# Nanobody design against a DksA/TraR zinc finger protein

The target is a zinc finger DksA/TraR C4-type domain-containing protein from Dermatophilaceae, possibly a single domain of it.

Target sequence: MAPTPDVLEHLRELRREAGSRVAQFEASVRELGQLRNDSDTDDEHDPEGTTVTWERATQDAGARAAREHLAELDAAIARVEAGWDGTCRGCGRPIPAERLVARPSADQCVTCAARHR

Starting nanobody, numbered sequentially along the chain: QVQLVESGGGLVQSGDSLRLSCTASGRTSSLNYMGWYRQAPGKRRELVADINSFGGAAYADSVKGRFTISRDNTKDTVYLQMNSLKPEDTAVYYCNAETAFGILSYWGKGTQVTVSS

Backbone model:
């Protein structure tokens, strides 16, 4: 892998991947909702209906988590596009790209994030 | 609302390996980040590694190449594989989990890791 990739381009790649995940979760939630309208998850469906209800809740929770991660990526991209220089608020050194990949909203490097300055 | 339980700590020799586990229970669907912090006696707590829901991870420089963080979302569990342990790694290791943008933060009670020479 390139040792010093363009942070903005890497964030945009991650954003494309996150957008795909959101679309997949949202499609799954719509599909399960359509099954509910048709099958009427009643008592006769209880073993399988309980499974569908559990899967529905799981996919909806996944959709929310994916949308929240996407929002963090969008905010990080906007921050860089607005001219943020990518430096740690605590020590002034560049925040490593891997830190921003892991936590797009980070404004401190790993070393500074747990310390009081 | 979320409880974190660590396990896997202990007393080992310099050069040994240990694997820490942390399992989240409760309302775990919104945990975008999980991670490990450590605190040695008389020192400030430091971030060791964190990982997002999608596998993006970052590490403190002092552990890079020796420690690996991983996450199993189906079990709501985060792991820290610690190889080539040094006496300097002696600390209480705390599990942390956070929602998007770090709005809510949860902590485990910690597990002791002691590395003798």
């Amino acid at each position: 892998m390139a040792p010093t990739p363009d942070v903005l381009e890497h964030l945009r790649e991650l954003r494309r991947e996150a957008g795909s995940r959101v679309a997949q979760f949202e499609a799954s939630v719509r599909e399960l909702g359509q099954l509910r309208n048709d099958s009427d998850t009643d008592d006769e469906h209880d073993p399988e209906g309980t499974t569908v209800t559990w899967e529905r809740a799981t996919q909806d929770a996944g959709a929310r988590a994916a949308r929240e991660h996407l929002a963090e990526l969008d905010a990080a991209i906007a921050r860089v596009e607005a001219g943020w220089d990518g430096t740690c608020r605590g020590c002034g050194r560049p925040i490593p790209a891997e830190r921003l990949v892991a936590r797009p909203s980070a404004d401190q490097c790993v070393t500074c994030a747990a310390r009081h300055r | 609302q979320v409880q974190l339980v660590e396990s896997g700590g202990g007393l080992v020799q310099s050069g040994d390996s240990l694997r820490l586990s942390c399992t989240a229970s409760g309302r775990t669907s919104s945990l975008n980040y999980m991670g490990w912090y450590r605190q040695a006696p008389g020192k400030r707590r430091e971030l060791v590694a964190d990982i997002n829901s999608f596998g993006g991870a970052a590490y403190a420089d002092s552990v890079k190449g020796r420690f690996t963080i991983s996450r199993d979302n189906t079990k709501d569990t985060v792991y820290l594989q610690m190889n080539s342990l040094k006496p300097e790694d002696t600390a209480v290791y705390y599990c942390n989990a956070e929602t998007a943008f770090g709005i809510l933060s949860y902590w485990g009670k910690g597990t002791q890791v002691t590395v003798s020479s």

All structures and binding outcomes here come from computation rather than experiment.

## The CDR1 and CDR3 side of the interface

The first candidate mutates binder Phe101 to Ile, and predicted affinity is much lower than for the starting design. Phe101, in CDR3, lies against target Glu72 and Ser105, and its backbone hydrogen-bonds to Glu72. With Ile, no reliable bound structure emerges. A short, branched side chain may be a poor substitute for the flat ring.

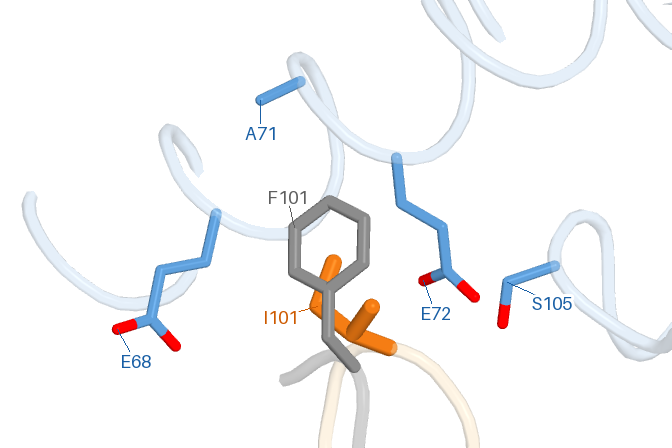
Binder Phe101 to Ile near target Glu68, Ala71, Glu72 and Ser105, with the old side chain gray, the new one orange and target residues blue. Here and below, any dashes link polar atoms that lie close in one sampled model; the text goes by what most predictions agree on, which may be fewer bonds.

Changing binder Tyr33 to Met, in CDR1, brings a large predicted loss. The tyrosine hydrogen-bonds to target Glu72 and rests against both Glu72 and Arg103, whereas the Met variant cannot be placed with confidence. Met keeps some hydrophobic bulk but has neither the ring nor the hydroxyl.

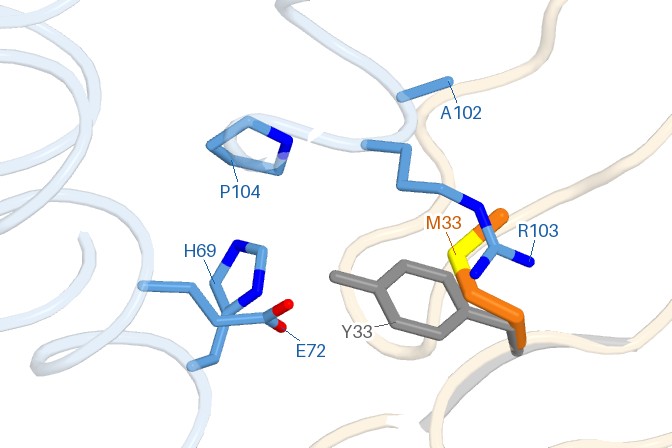
Tyr33 to Met, overlaid on the earlier pose, near target His69, Glu72 and Arg103.

Mutating binder Asn32 to Lys together with Ala100 to Ser gives a far poorer predicted binder. Asn32 in CDR1 only grazes target Ala65, Glu68, His69 and Glu72, and Ala100 in CDR3 only brushes the two glutamates. The variant's binding geometry is uncertain. Such light contacts do not explain the loss, and this candidate cannot separate the two mutations.

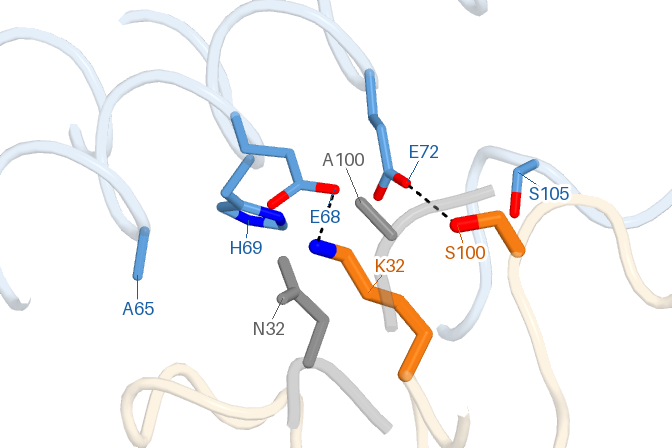
Asn32 to Lys and Ala100 to Ser beside target Ala65, Glu68, His69 and Glu72.

With binder Tyr33 to Lys, predicted affinity decreases sharply, and the model finds no convincing complex. Lys could in principle pair with target Glu72, but it would also bring positive charge close to Arg103 and give up the ring that lies against both.

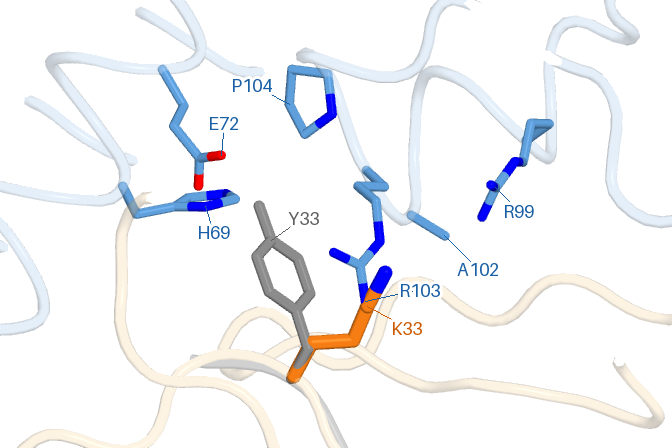
Tyr33 to Lys, overlaid on the earlier pose, among target Glu72, Arg99 and Arg103.

For binder Tyr33 to Ile, predicted affinity is much lower, again without a dependable structure. The Ile side chain cannot hydrogen-bond to target Glu72 and has less reach toward Arg103. As with Met, hydrophobicity alone seems insufficient.

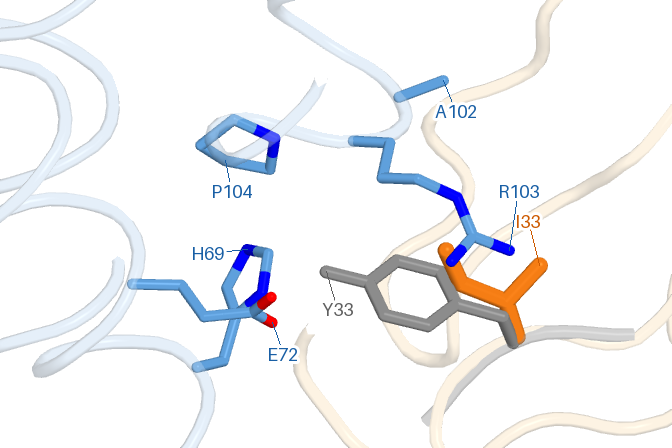
Tyr33 to Ile, overlaid on the earlier pose, near target Glu72, Arg103 and Pro104.

## Around target Arg99 and Arg103

The next candidate combines binder Tyr33 to Gln with Asp50 to Gly, for a large predicted loss. Its position on the target is unresolved. Gln can donate hydrogen bonds but lacks the tyrosine's ring, while Gly removes the CDR2 carboxylate that forms salt bridges with target Arg99 and Arg103. Either change could be responsible.

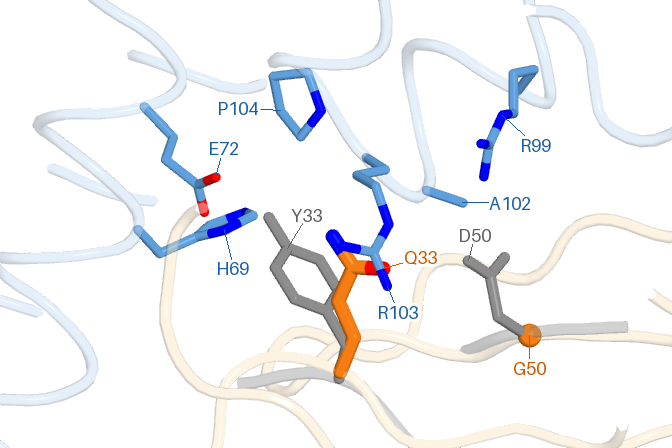
Tyr33 to Gln and Asp50 to Gly, overlaid on the earlier pose, near target Glu72, Arg99 and Arg103.

Binder Glu98 to Val, in CDR3, makes a much poorer predicted binder with no trustworthy docked structure. The glutamate forms a salt bridge with target Arg103, which Val cannot do. That arginine appears to need this acidic partner even with binder Asp50 still present.

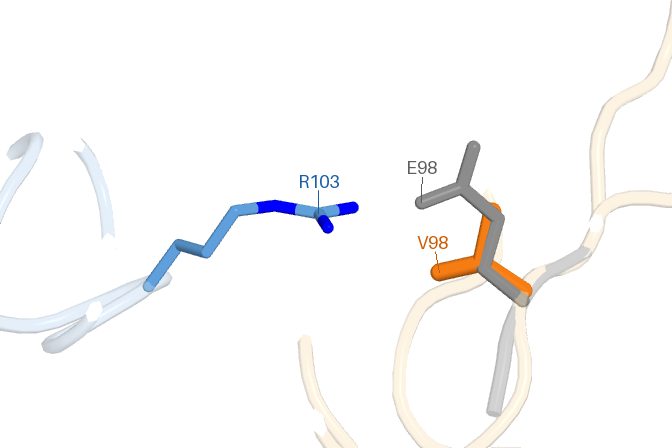
Binder Glu98 to Val, opposite target Arg103.

When binder Phe54 to Leu is paired with Glu98 to Lys, predicted affinity decreases steeply and no clear binding mode remains. Phe54 in CDR2 normally covers target Arg21, Ala66 and His69, and Leu offers less surface. Lys turns the salt bridge with target Arg103 into a potential repulsion. Given the Val result, losing the acid could be enough, so the effect of Leu54 is unknown.

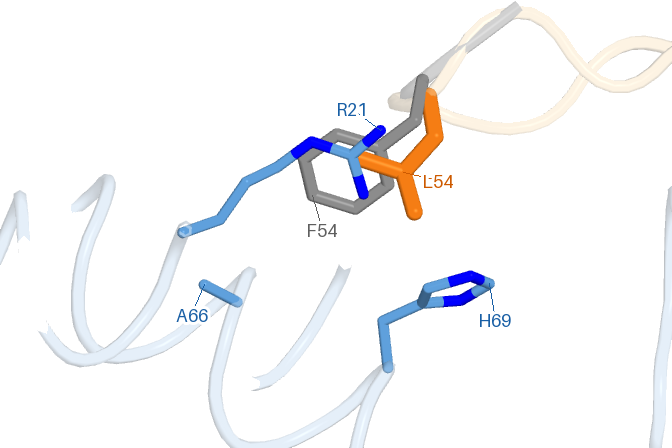
The Phe54 to Leu mutation, overlaid on the earlier pose, near target Arg21, Ala66 and His69.

## Along the target helix bearing Glu72

Binder Phe101 to Leu gives a predicted loss, though a milder one than Ile. Leu still rests on target Glu72, but the backbone hydrogen bond and the contact with Ser105 disappear. Both aliphatic replacements thus fall short, suggesting that the ring helps seat CDR3 on the helix.

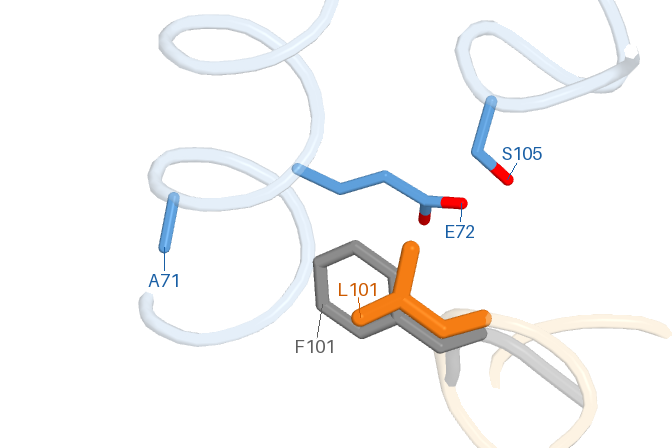
Phe101 to Leu beside target Ala71, Glu72 and Ser105.

With binder Asn32 to Gln, predicted affinity increases. Where Asn only skims the helix, Gln hydrogen-bonds to the backbone of target Ala65, probably because its extra methylene brings the neutral amide within reach. Binder Phe101 also exchanges its contact with target Ser105 for one with Ala71. This candidate replaces the starting nanobody as the best design so far.

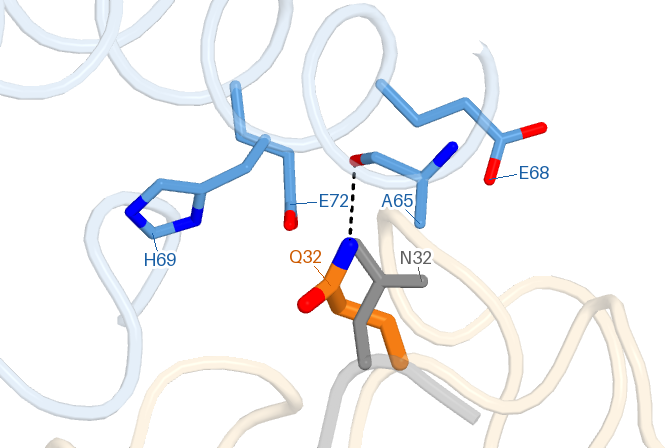
Asn32 to Gln against target Ala65, Glu68, His69 and Glu72.

Adding binder Ala100 to Ser to the Gln32 design leaves predicted affinity about the same. Here Ala100 sits against target Glu68 and Glu72. Ser keeps the Glu68 contact and adds a hydrogen bond to it, but loses the packing with Glu72, and a salt bridge from binder Glu98 to target Arg117 also goes. These changes may cancel, and Ala is retained. The result points to Lys32 as the likelier problem in the earlier pair, although the background differs.

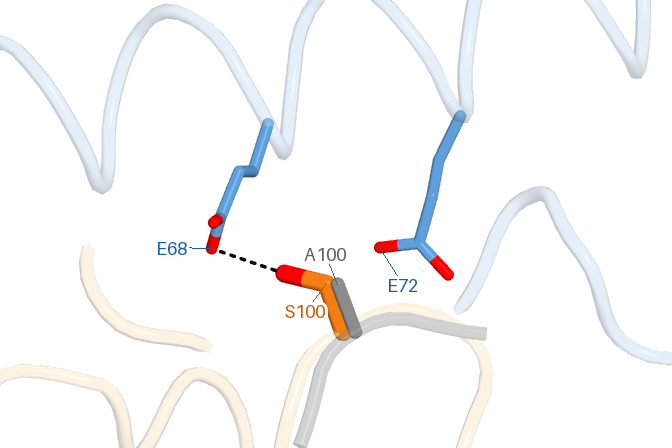
Ala100 to Ser next to target Glu68 and Glu72.

Enlarging binder Phe101 to Trp yields a poorer predicted binder than the best design so far. Trp keeps the ring's contacts with target Ala71, Glu72 and Ala75 and the backbone hydrogen bond, and it also reaches Glu68. However, the nanobody shifts. Despite some new packing, binder Asp50 loses its salt bridge to target Arg99, Asn52 loses its hydrogen bond to the target Val101 backbone, and binder Arg44 approaches the similarly charged target Arg93. The bigger ring seems to fit at the expense of the wider interface.

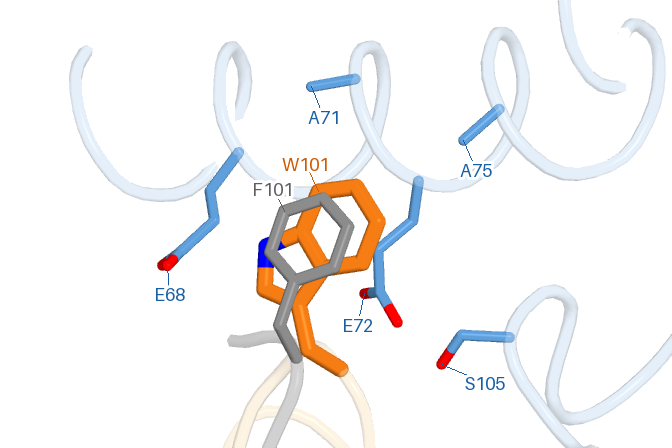
Phe101 to Trp over target Glu68, Ala71, Glu72 and Ala75.

## CDR2 and the neighboring CDR1 edge

Binder Tyr59 to Phe produces no appreciable change in predicted affinity. This CDR2 tyrosine makes only glancing contact with target Glu98 and Val110, and Phe just brushes Val110. Binder Trp107 picks up a contact with target Arg117, without evident benefit. The hydroxyl seems to matter little, and the mutation is not carried forward.

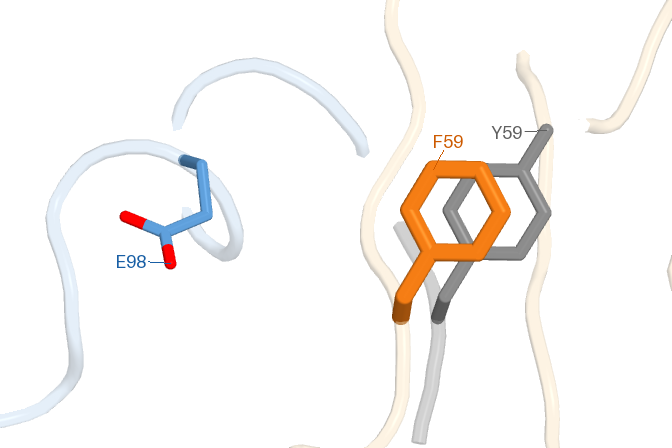
Binder Tyr59 to Phe near target Glu98.

Mutating binder Gly56 to Phe and Ala58 to Phe, both in CDR2, brings a predicted gain. Gly56 hardly meets target Val101 and Ala102, whereas Phe56 lies against His10, Leu14 and Val101. Phe58 keeps the alanine's contacts with target Glu98 and Arg99 and extends to Pro96 and Val110. Covering these largely nonpolar patches plausibly explains the gain, though it cannot be assigned to either ring alone.

The nanobody also repositions. Its Gln32 now hydrogen-bonds to target His69 in place of Ala65, and Tyr33 reaches target Pro104, while Asp50 gives up its salt bridge to target Arg99. With both phenylalanines added to Gln32, this becomes the best design so far.

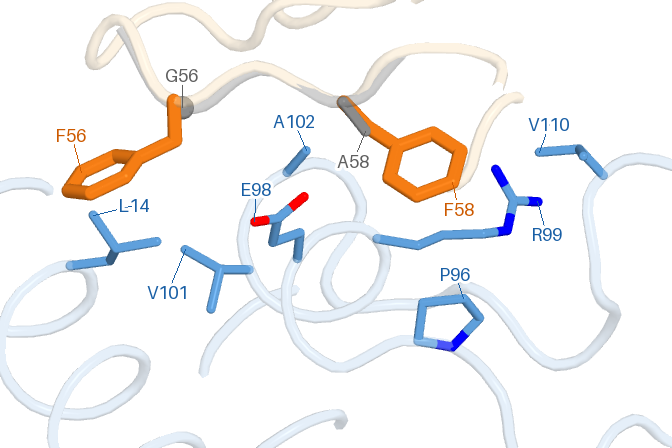
Gly56 to Phe and Ala58 to Phe near target Leu14, Pro96, Glu98, Arg99, Val101 and Val110, with the old binder overlaid on the new pose.

On that design, binder Ser29 to Arg makes predicted affinity much lower. The CDR1 serine sits lightly by target Ala61, Gly62 and Ala65. Arg presses on Ala61 but places its positive charge near target Arg64, a likely repulsion. Although some contacts form elsewhere, binder Tyr33 loses its packing with target Pro104, Asp50 its packing with Arg103, and Asn52 its hydrogen bond to Val101.

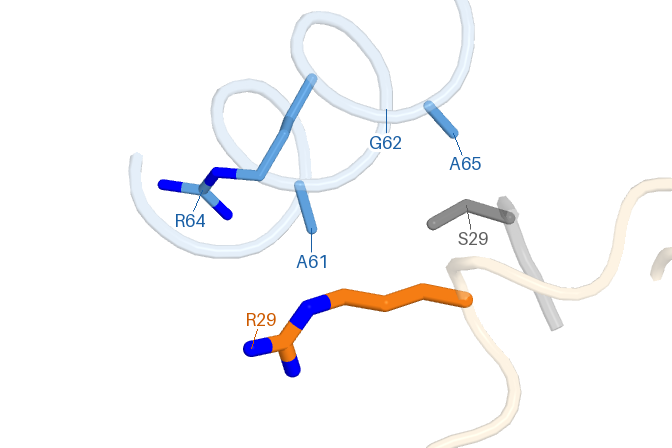
Ser29 to Arg beside target Ala61, Gly62, Arg64 and Ala65.

Predicted affinity decreases with binder Phe58 to Leu. Leu still touches target Glu98, Arg99 and Val110 but no longer reaches Pro96. Aromatic rings often pack well against proline, and this single change suggests that the full ring at position 58 contributes to the interface.

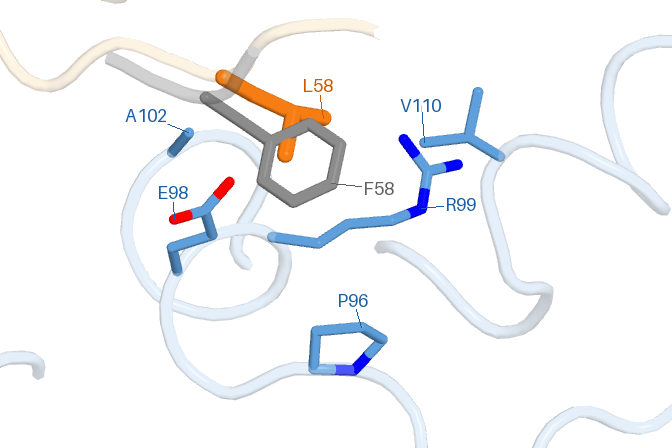
Phe58 to Leu near target Pro96, Glu98, Arg99 and Val110.

Binder Ser53 to Gln, in CDR2, causes a large predicted loss. The serine hydrogen-bonds to target Arg21 through both its side chain and its backbone, while Gln holds no lasting contact with the target. Binder Tyr33, Asp50 and Asn52 lose the same contacts as with Arg29. The longer side chain probably cannot reproduce the close geometry of serine, unsettling the loop.

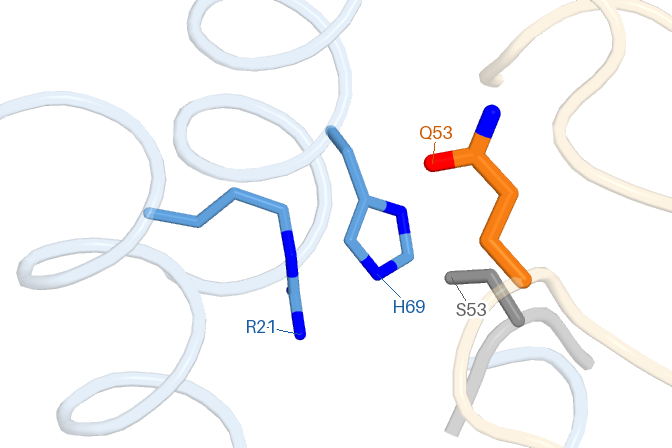
Ser53 to Gln near target Arg21 and His69.

## The interface as a whole

The best design overall carries Asn32 to Gln, Gly56 to Phe and Ala58 to Phe. It is a far better predicted binder than the starting nanobody, and its interface is modelled with confidence.

Final sequence: QVQLVESGGGLVQSGDSLRLSCTASGRTSSLQYMGWYRQAPGKRRELVADINSFGFAFYADSVKGRFTISRDNTKDTVYLQMNSLKPEDTAVYYCNAETAFGILSYWGKGTQVTVSS

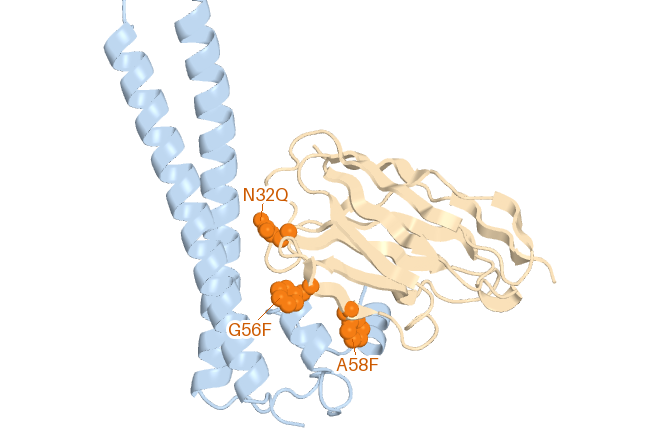
The final complex, with the target pale blue, the binder pale orange and the side chains that differ from the start as orange spheres.

The predictions favor a core built around target Glu72 and Arg103. Binder position 33 calls for Tyr, which offers both a ring and a hydroxyl. Position 101 prefers Phe to aliphatic residues or the larger Trp. Binder Glu98 should stay acidic to pair with target Arg103, as Asp50 also does, although Asp50 is never changed alone.

Around that core, the predictions favor Gln32 reaching target His69, a small Ser53 holding Arg21, and Asn52 bonding to the backbone of Val101 and Ala102. The CDR2 rings Phe54, Phe56 and Phe58 cover target surface that includes Leu14, Val101, Pro96 and Val110, with the most direct evidence for Phe58. Binder positions 59 and 100 tolerate the conservative changes tried.

The changes to avoid, on these predictions, are replacing the rings at 33, 58 or 101, removing the acid at 98, lengthening Ser53, and placing positive charge at 29 near target Arg64. Added bulk is favored where it covers nonpolar target surface while the core contacts with Glu72 and Arg103 stay in place.